# Fitting an antibody to a cyclophilin-like domain

How does an antibody cover a surface where aromatic rings lie among carboxylates, amides and hydroxyls? Burying the rings can pay, but polar groups stripped of water need new hydrogen-bond partners. This site on a cyclophilin-like domain-containing protein poses that problem across several strands and loops.

Target sequence: MQDIRQIRILCQETEIIYTLNDSQAATELYNQLPLEVPVENFSHNEKIFYPLESLDTSDAPLASGGSGILAYYAPWQDVVLFYDDFQANSALFALGTCTAGETEIAALHGTIRIEKVVE

Starting antibody Fv: VH: EVQLLESGGGLVQPGGSLRLSCAASGFTVSSYTMSWVRQAPGKGLEWVSSIKIDSGPIYYADSVKGRFTISRDNSKNTLYLQMNSLRAEDTAVYYCARVYSEGVPGPHYYDVWGQGTTVTVSS VL: QAVLTQPASLSASPGASASLTCTLRSGISVGNNIIYWYQQKPGSPPQYLLRYDSDSNKQQGSGVPSRFSGSKDASANAGILLISGLQSEDEADYYCMILHHRRAVFGGGTKLTVL

Here is the predicted structure of the unmutated complex.
Amino acid sequence: MQDIRQIRILCQETEIIYTLNDSQAATELYNQLPLEVPVENFSHNEKIFYPLESLDTSDAPLASGGSGILAYYAPWQDVVLFYDDFQANSALFALGTCTAGETEIAALHGTIRIEKVVE
Amino acid sequence: EVQLLESGGGLVQPGGSLRLSCAASGFTVSSYTMSWVRQAPGKGLEWVSSIKIDSGPIYYADSVKGRFTISRDNSKNTLYLQMNSLRAEDTAVYYCARVYSEGVPGPHYYDVWGQGTTVTVSS
Amino acid sequence: QAVLTQPASLSASPGASASLTCTLRSGISVGNNIIYWYQQKPGSPPQYLLRYDSDSNKQQGSGVPSRFSGSKDASANAGILLISGLQSEDEADYYCMILHHRRAVFGGGTKLTVL
């Protein structure tokens, strides 16, 4: 039986929930939690943060879709929270999908807290 | 119309310091990631340092970390490289370059280069 | 263990084609990297030529002739710059670049001579 792993991102009154995929990269992110890190806006479609350790993408699928995709961009070693459409590329890997609070991603700012969601 | 002009190069002894400047025209320096890239005589290109848009992270090559400091003054539309504890291997032409980027993880390449300023570190 | 390896020199005749390789270090897959290419003529700064990720995600720099193109050779773990219909003005140094661990990393460059 495969566990369903969720994370929450907290910023002031905002809560955003992602469901992680089964990749090694997603597992490694999960095992670094909790995190308290700056979030940055980059371009018109993404918020980013840097995990403590780089993620192993060897079994991760390439990211596709748009708003609500959680991804990892290996060249910059950053986790990406998309809030609009994006162009796929060979270095951008999927970590999971937003299952709650998607309309709040674009408003993230300052320092965020990232935690495991325990049942 | 879009231009970068480096200055501040010269001859300096080992252990000395220099401050390079890069005046930008035709665009706002704070709206782009900016980099210093150097080229030793007869050698290839070596990335030195980058400063990202606004308050983003600053990065340095291992060979210069702790000795060089990149900065910018948005009111003067100018990029700087403070070089301390200079060594003979720092001898190079230093280029200022603008990064073209259409978001992360979009394209990321140097679309505008200055003509370079020469730094010579010699006894 | 250089991150990117390029042959130091390559010669080809006018009108022929040149294939310039950029080999990535073992452990870094060409399939997971966008390959950027620059041209540098003597006494001048480098100029951006093109980038290649896949046939559906590539871009030619402004003013760069269509006879310049990029590709990847997965079996050799290399990016490829192809220059067809070589002209004397193509004689230059050519650098590949990738983004690796938050840094721009250049290859050592290839001097192309058009004989």

All structures and binding outcomes here come from computation rather than measurement. The prefixes H: and L: mark the antibody's heavy and light chains, and unprefixed residues belong to the target. Numbering is sequential along each chain. Each variant is compared with the parent sequence, meaning the best design so far.

## 1. H:P105T

With H:P105T, predicted binding comes out far stronger than for the parent sequence. The CDR-H3 proline rests against Y73, F82 and L92, with a backbone hydrogen bond to N89. Threonine keeps these contacts, adds packing against E46 and V80, and hydrogen-bonds to E46 through both backbone and side chain. The H:V104 backbone also gains a bond to E46, while L:N57 loses its bond to Q87.

Unlike proline, threonine offers a backbone NH and a hydroxyl, which plausibly satisfy a carboxylate in hydrophobic surroundings. The edit is carried forward.

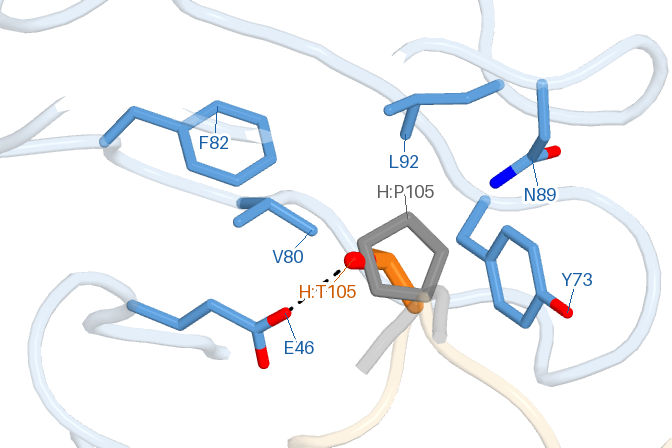
H:P105T beside E46, Y73, F82 and L92, with the old side chain gray, the new one orange and target residues blue. These views use one predicted model apiece and draw its polar contacts as dashes; the text follows the consensus of the predictions, so the two can differ.

## 2. H:V104Y and L:N33L

In the variant with H:V104Y and L:N33L, predicted recognition of the target is far poorer. In the parent sequence, H:V104 lies against F42 and W76 and bonds to E46 through its backbone, while L:N33 in CDR-L1 only grazes S90. The variant cannot be placed reliably, so its contacts are unknown. Tyrosine may be too bulky here, but neither edit is tested alone. Both are dropped.

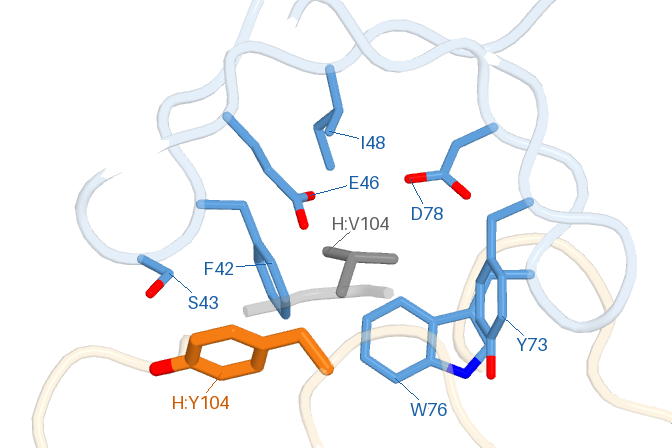
H:V104Y with target residues including F42, E46, Y73 and W76.

## 3. L:A104F

Relative to the parent sequence, L:A104F is predicted to bind better. The CDR-L3 alanine makes no lasting target contact, whereas phenylalanine reaches W76, probably burying more of that loop's indole ring. Elsewhere, H:I53 now meets F42, the H:G106 backbone bonds to Y73, and H:H108 bonds to W76. The edit is kept.

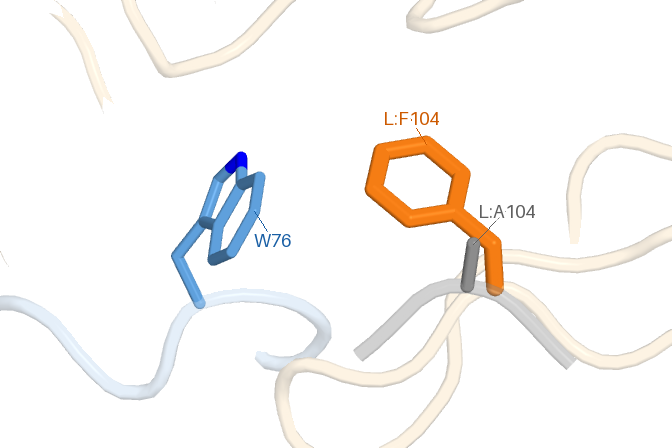
L:A104F with target W76.

## 4. H:T105M and L:R102I

The pair H:T105M and L:R102I is strongly unfavorable for modelled binding. Methionine gives up threonine's bonds to E46 and N89 and lies against F86, Q87 and L92, while H:V104 loses its aromatic packing. In CDR-L3, isoleucine preserves arginine's backbone bond to P75 and its packing, but cannot make its side-chain bonds to Q77 and the W76 backbone. Losing E46 is a plausible cause, though the edits are not separated. Neither is kept.

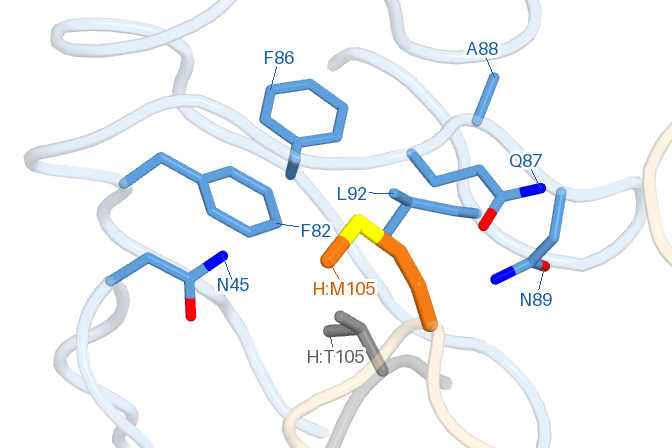
H:T105M with target residues including F86, Q87 and L92.

## 5. L:D53P

With L:D53P, computed binding comes out far weaker than for the parent sequence. This CDR-L2 aspartate sits against N89 and S90, hydrogen-bonding to both the backbone and side chain of S90. Proline has no polar side chain and may distort its own loop, although the variant yields no dependable structure to check this against. Aspartate stays.

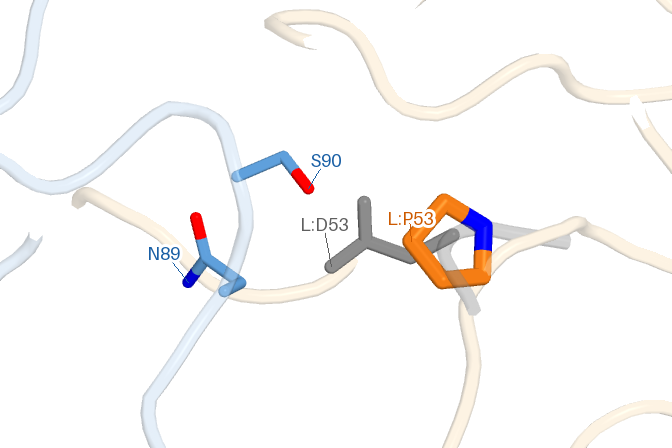
L:D53P laid onto the earlier design's pose, beside N89 and S90.

## 6. H:I53L and H:T105K

In the variant with H:I53L and H:T105K, modelled recognition is much poorer. Leucine in CDR-H2 meets F42 as isoleucine does. Lysine, however, retains only L92 among threonine's partners, and H:V104 loses its hold on F42, E46 and W76. The contacts point toward lysine without isolating it: despite a charge complementary to E46, it may be too long to fit. Both edits are discarded.

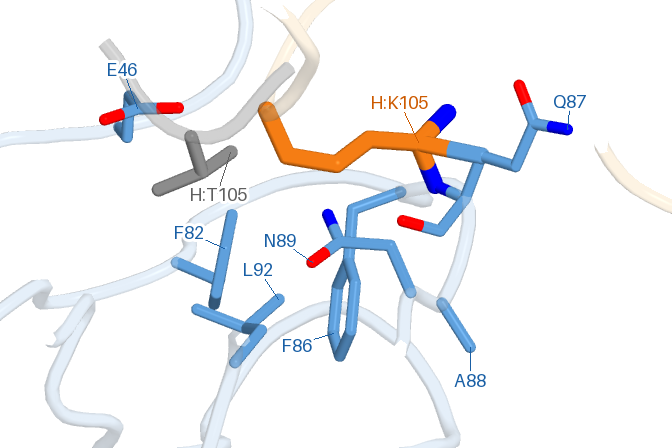
H:T105K with target residues including E46, F82, N89 and L92.

## 7. H:D54G and H:P57R

Relative to the parent sequence, H:D54G with H:P57R is expected to bind better. Neither original CDR-H2 residue touches the target consistently in the parent sequence. Now glycine brushes E40 and F42, and arginine lies against Y50. Removing a negative charge near E40 may help, as may covering the tyrosine ring, but the credit cannot be divided. Both edits are carried forward.

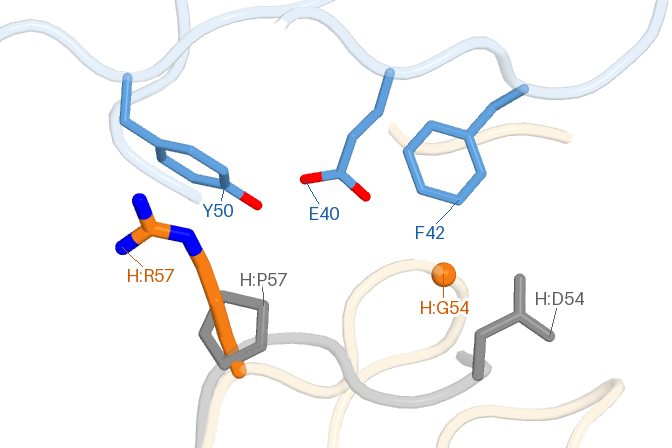
H:D54G and H:P57R beside E40, F42 and Y50, with the old binder laid onto the new pose.

## 8. L:H101N

L:H101N has essentially no effect on predicted binding. Histidine in CDR-L3 packs against Q77, whereas asparagine hydrogen-bonds to it, and H:H108 gains contact with Y73. One way of engaging the glutamine seems about as good as the other. The parent sequence stands.

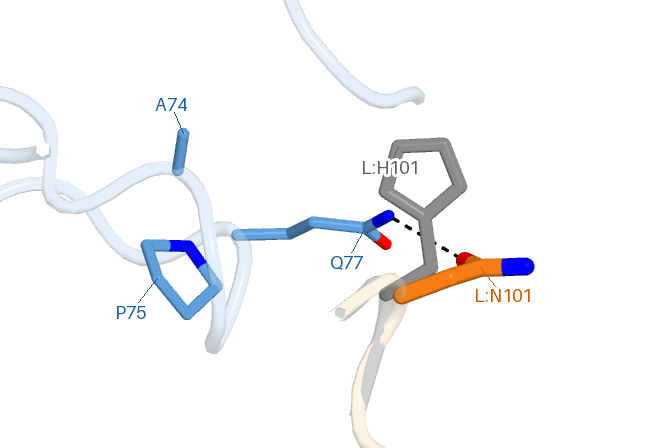
L:H101N with target A74, P75 and Q77.

## 9. L:D53N

With L:D53N, predicted binding comes out far weaker than for the parent sequence. Yet asparagine reproduces aspartate's packing and its hydrogen bonds to S90. Elsewhere, L:N32 loses its bond to the S90 backbone and L:H101 its packing against Q77, while H:H108 gains a bond to Y73 and L:N57 one to the A88 backbone.

These exchanges do not explain so large a drop. Since the two side chains are nearly the same shape, the charge itself may matter. Aspartate is retained.

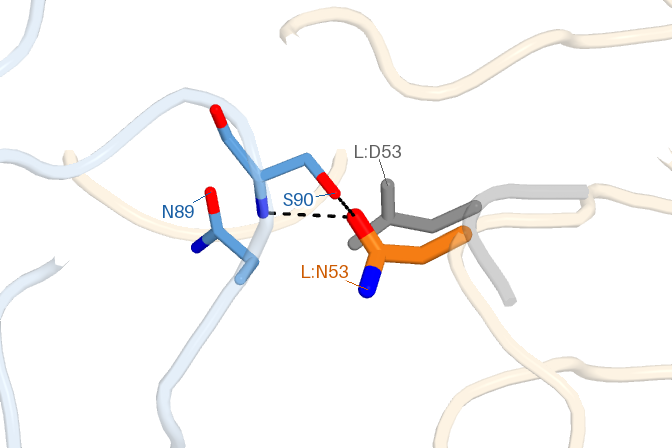
L:D53N with target N89 and S90.

## 10. H:R57Q

In the H:R57Q variant, computed recognition is intact. Glutamine lies against Y50 as arginine does, suggesting that this contact needs no positive charge. H:H108 gains packing against Y73, and L:N32 loses its bond to S90. With no clear advantage, the edit is not kept.

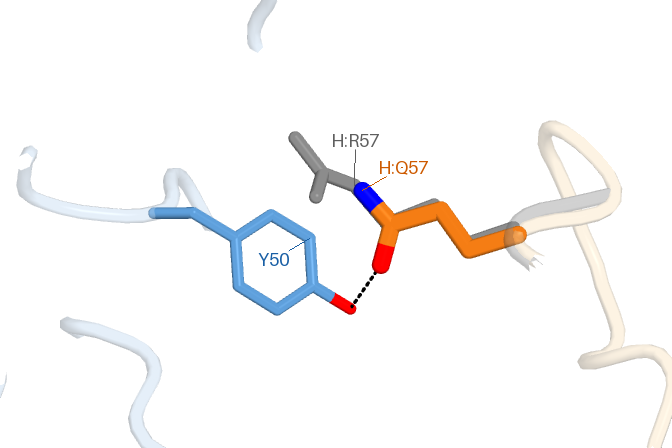
H:R57Q with target Y50.

## 11. H:H108N

Relative to the parent sequence, H:H108N is predicted to bind about the same. Either residue at this CDR-H3 position packs against W76 and hydrogen-bonds to it, so an amide apparently can replace the imidazole. H:T33 also comes into contact with W76. Histidine stays.

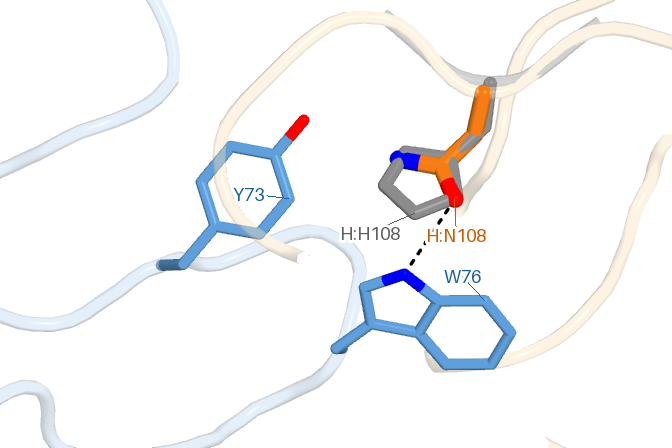
H:H108N with target Y73 and W76.

## 12. H:S55D and L:R102W

Together, H:S55D and L:R102W are unfavorable for predicted binding. The CDR-H2 serine bonds to E40 through both backbone and hydroxyl. Aspartate keeps the backbone bond but puts a negative charge beside that glutamate. Tryptophan preserves arginine's bonds to P75 and Q77, but loses the bond to the W76 backbone and the packing against Q77. Repulsion is a reasonable explanation, although tryptophan may contribute. Neither edit is kept.

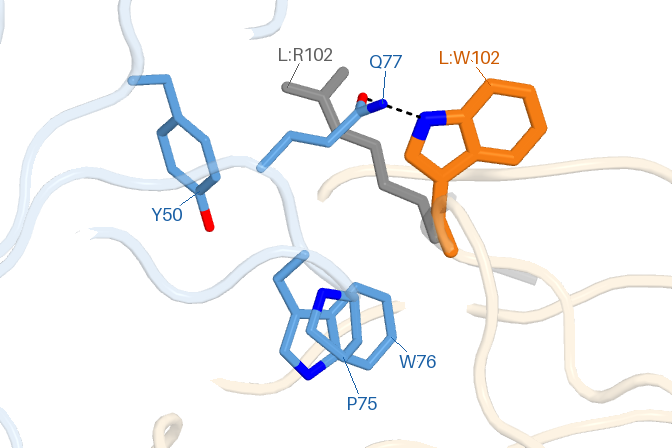
L:R102W with target Y50, P75, W76 and Q77.

## 13. H:I53T

With H:I53T, modelled binding comes out about equal to that of the parent sequence. Both branched side chains rest against F42, and no other contacts change. The smaller, more polar threonine seems to cover enough of the ring. Isoleucine remains.

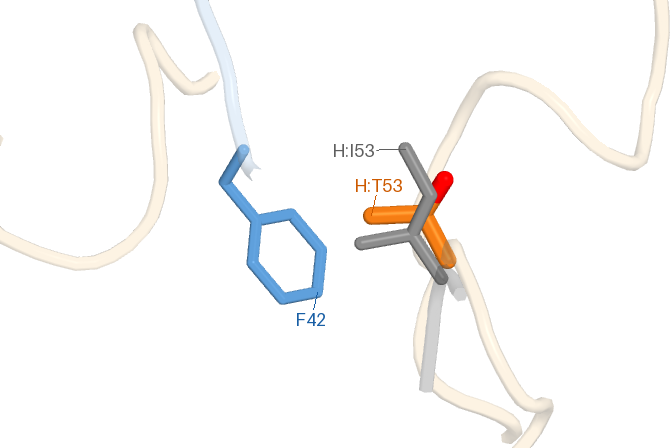
H:I53T with target F42.

## 14. L:R102N

In the L:R102N variant, predicted recognition is essentially unchanged. Asparagine keeps the backbone bond to P75, the packing against W76 and the bond to Q77. Arginine's charge, its packing against Q77 and its bond to the W76 backbone therefore appear dispensable. The parent sequence is retained.

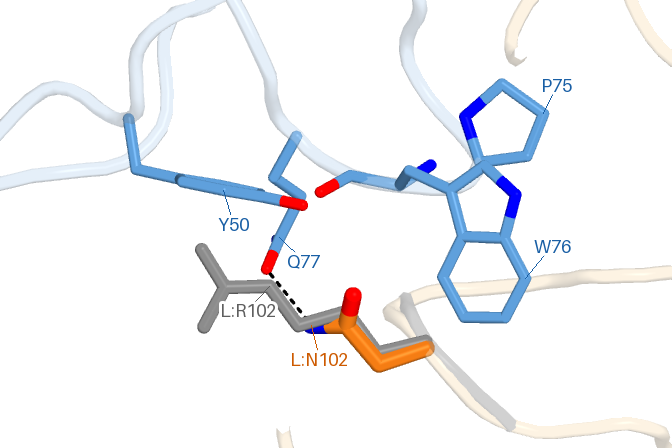
L:R102N with target Y50, P75, W76 and Q77.

## What this target wants from a binder

The best design is variant 7, carrying H:D54G, H:P57R, H:P105T and L:A104F. It is predicted to bind far better than the start, through a confidently modelled interface.

Final sequence: VH: EVQLLESGGGLVQPGGSLRLSCAASGFTVSSYTMSWVRQAPGKGLEWVSSIKIGSGRIYYADSVKGRFTISRDNSKNTLYLQMNSLRAEDTAVYYCARVYSEGVTGPHYYDVWGQGTTVTVSS VL: QAVLTQPASLSASPGASASLTCTLRSGISVGNNIIYWYQQKPGSPPQYLLRYDSDSNKQQGSGVPSRFSGSKDASANAGILLISGLQSEDEADYYCMILHHRRFVFGGGTKLTVL

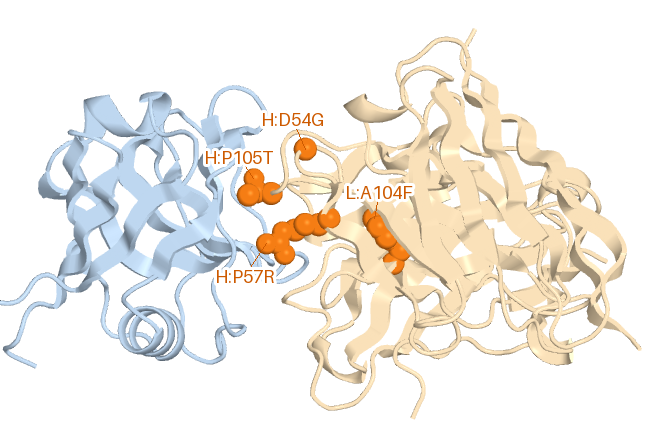
The whole final complex, with the target pale blue, the binder pale orange and side chains that differ from the start as orange spheres.

The predictions favor a compact hydrogen-bond donor at H:105, where threonine engages E46 amid Y73, V80, F82 and L92, with H:V104 packed alongside. They also favor aspartate at L:53 against the N89–S90 loop, and phenylalanine at L:104 against W76. In CDR-H2, they favor uncharged residues near E40 together with a side chain at H:57 that reaches Y50, whether arginine or glutamine. Positions H:53, H:108, L:101 and L:102 tolerate smaller polar residues that keep their target partners.

The predictions argue against replacing L:D53, even with asparagine. Less certainly, because the evidence comes from paired edits, they argue against long side chains at H:105, a bulky ring at H:104 and a carboxylate facing E40.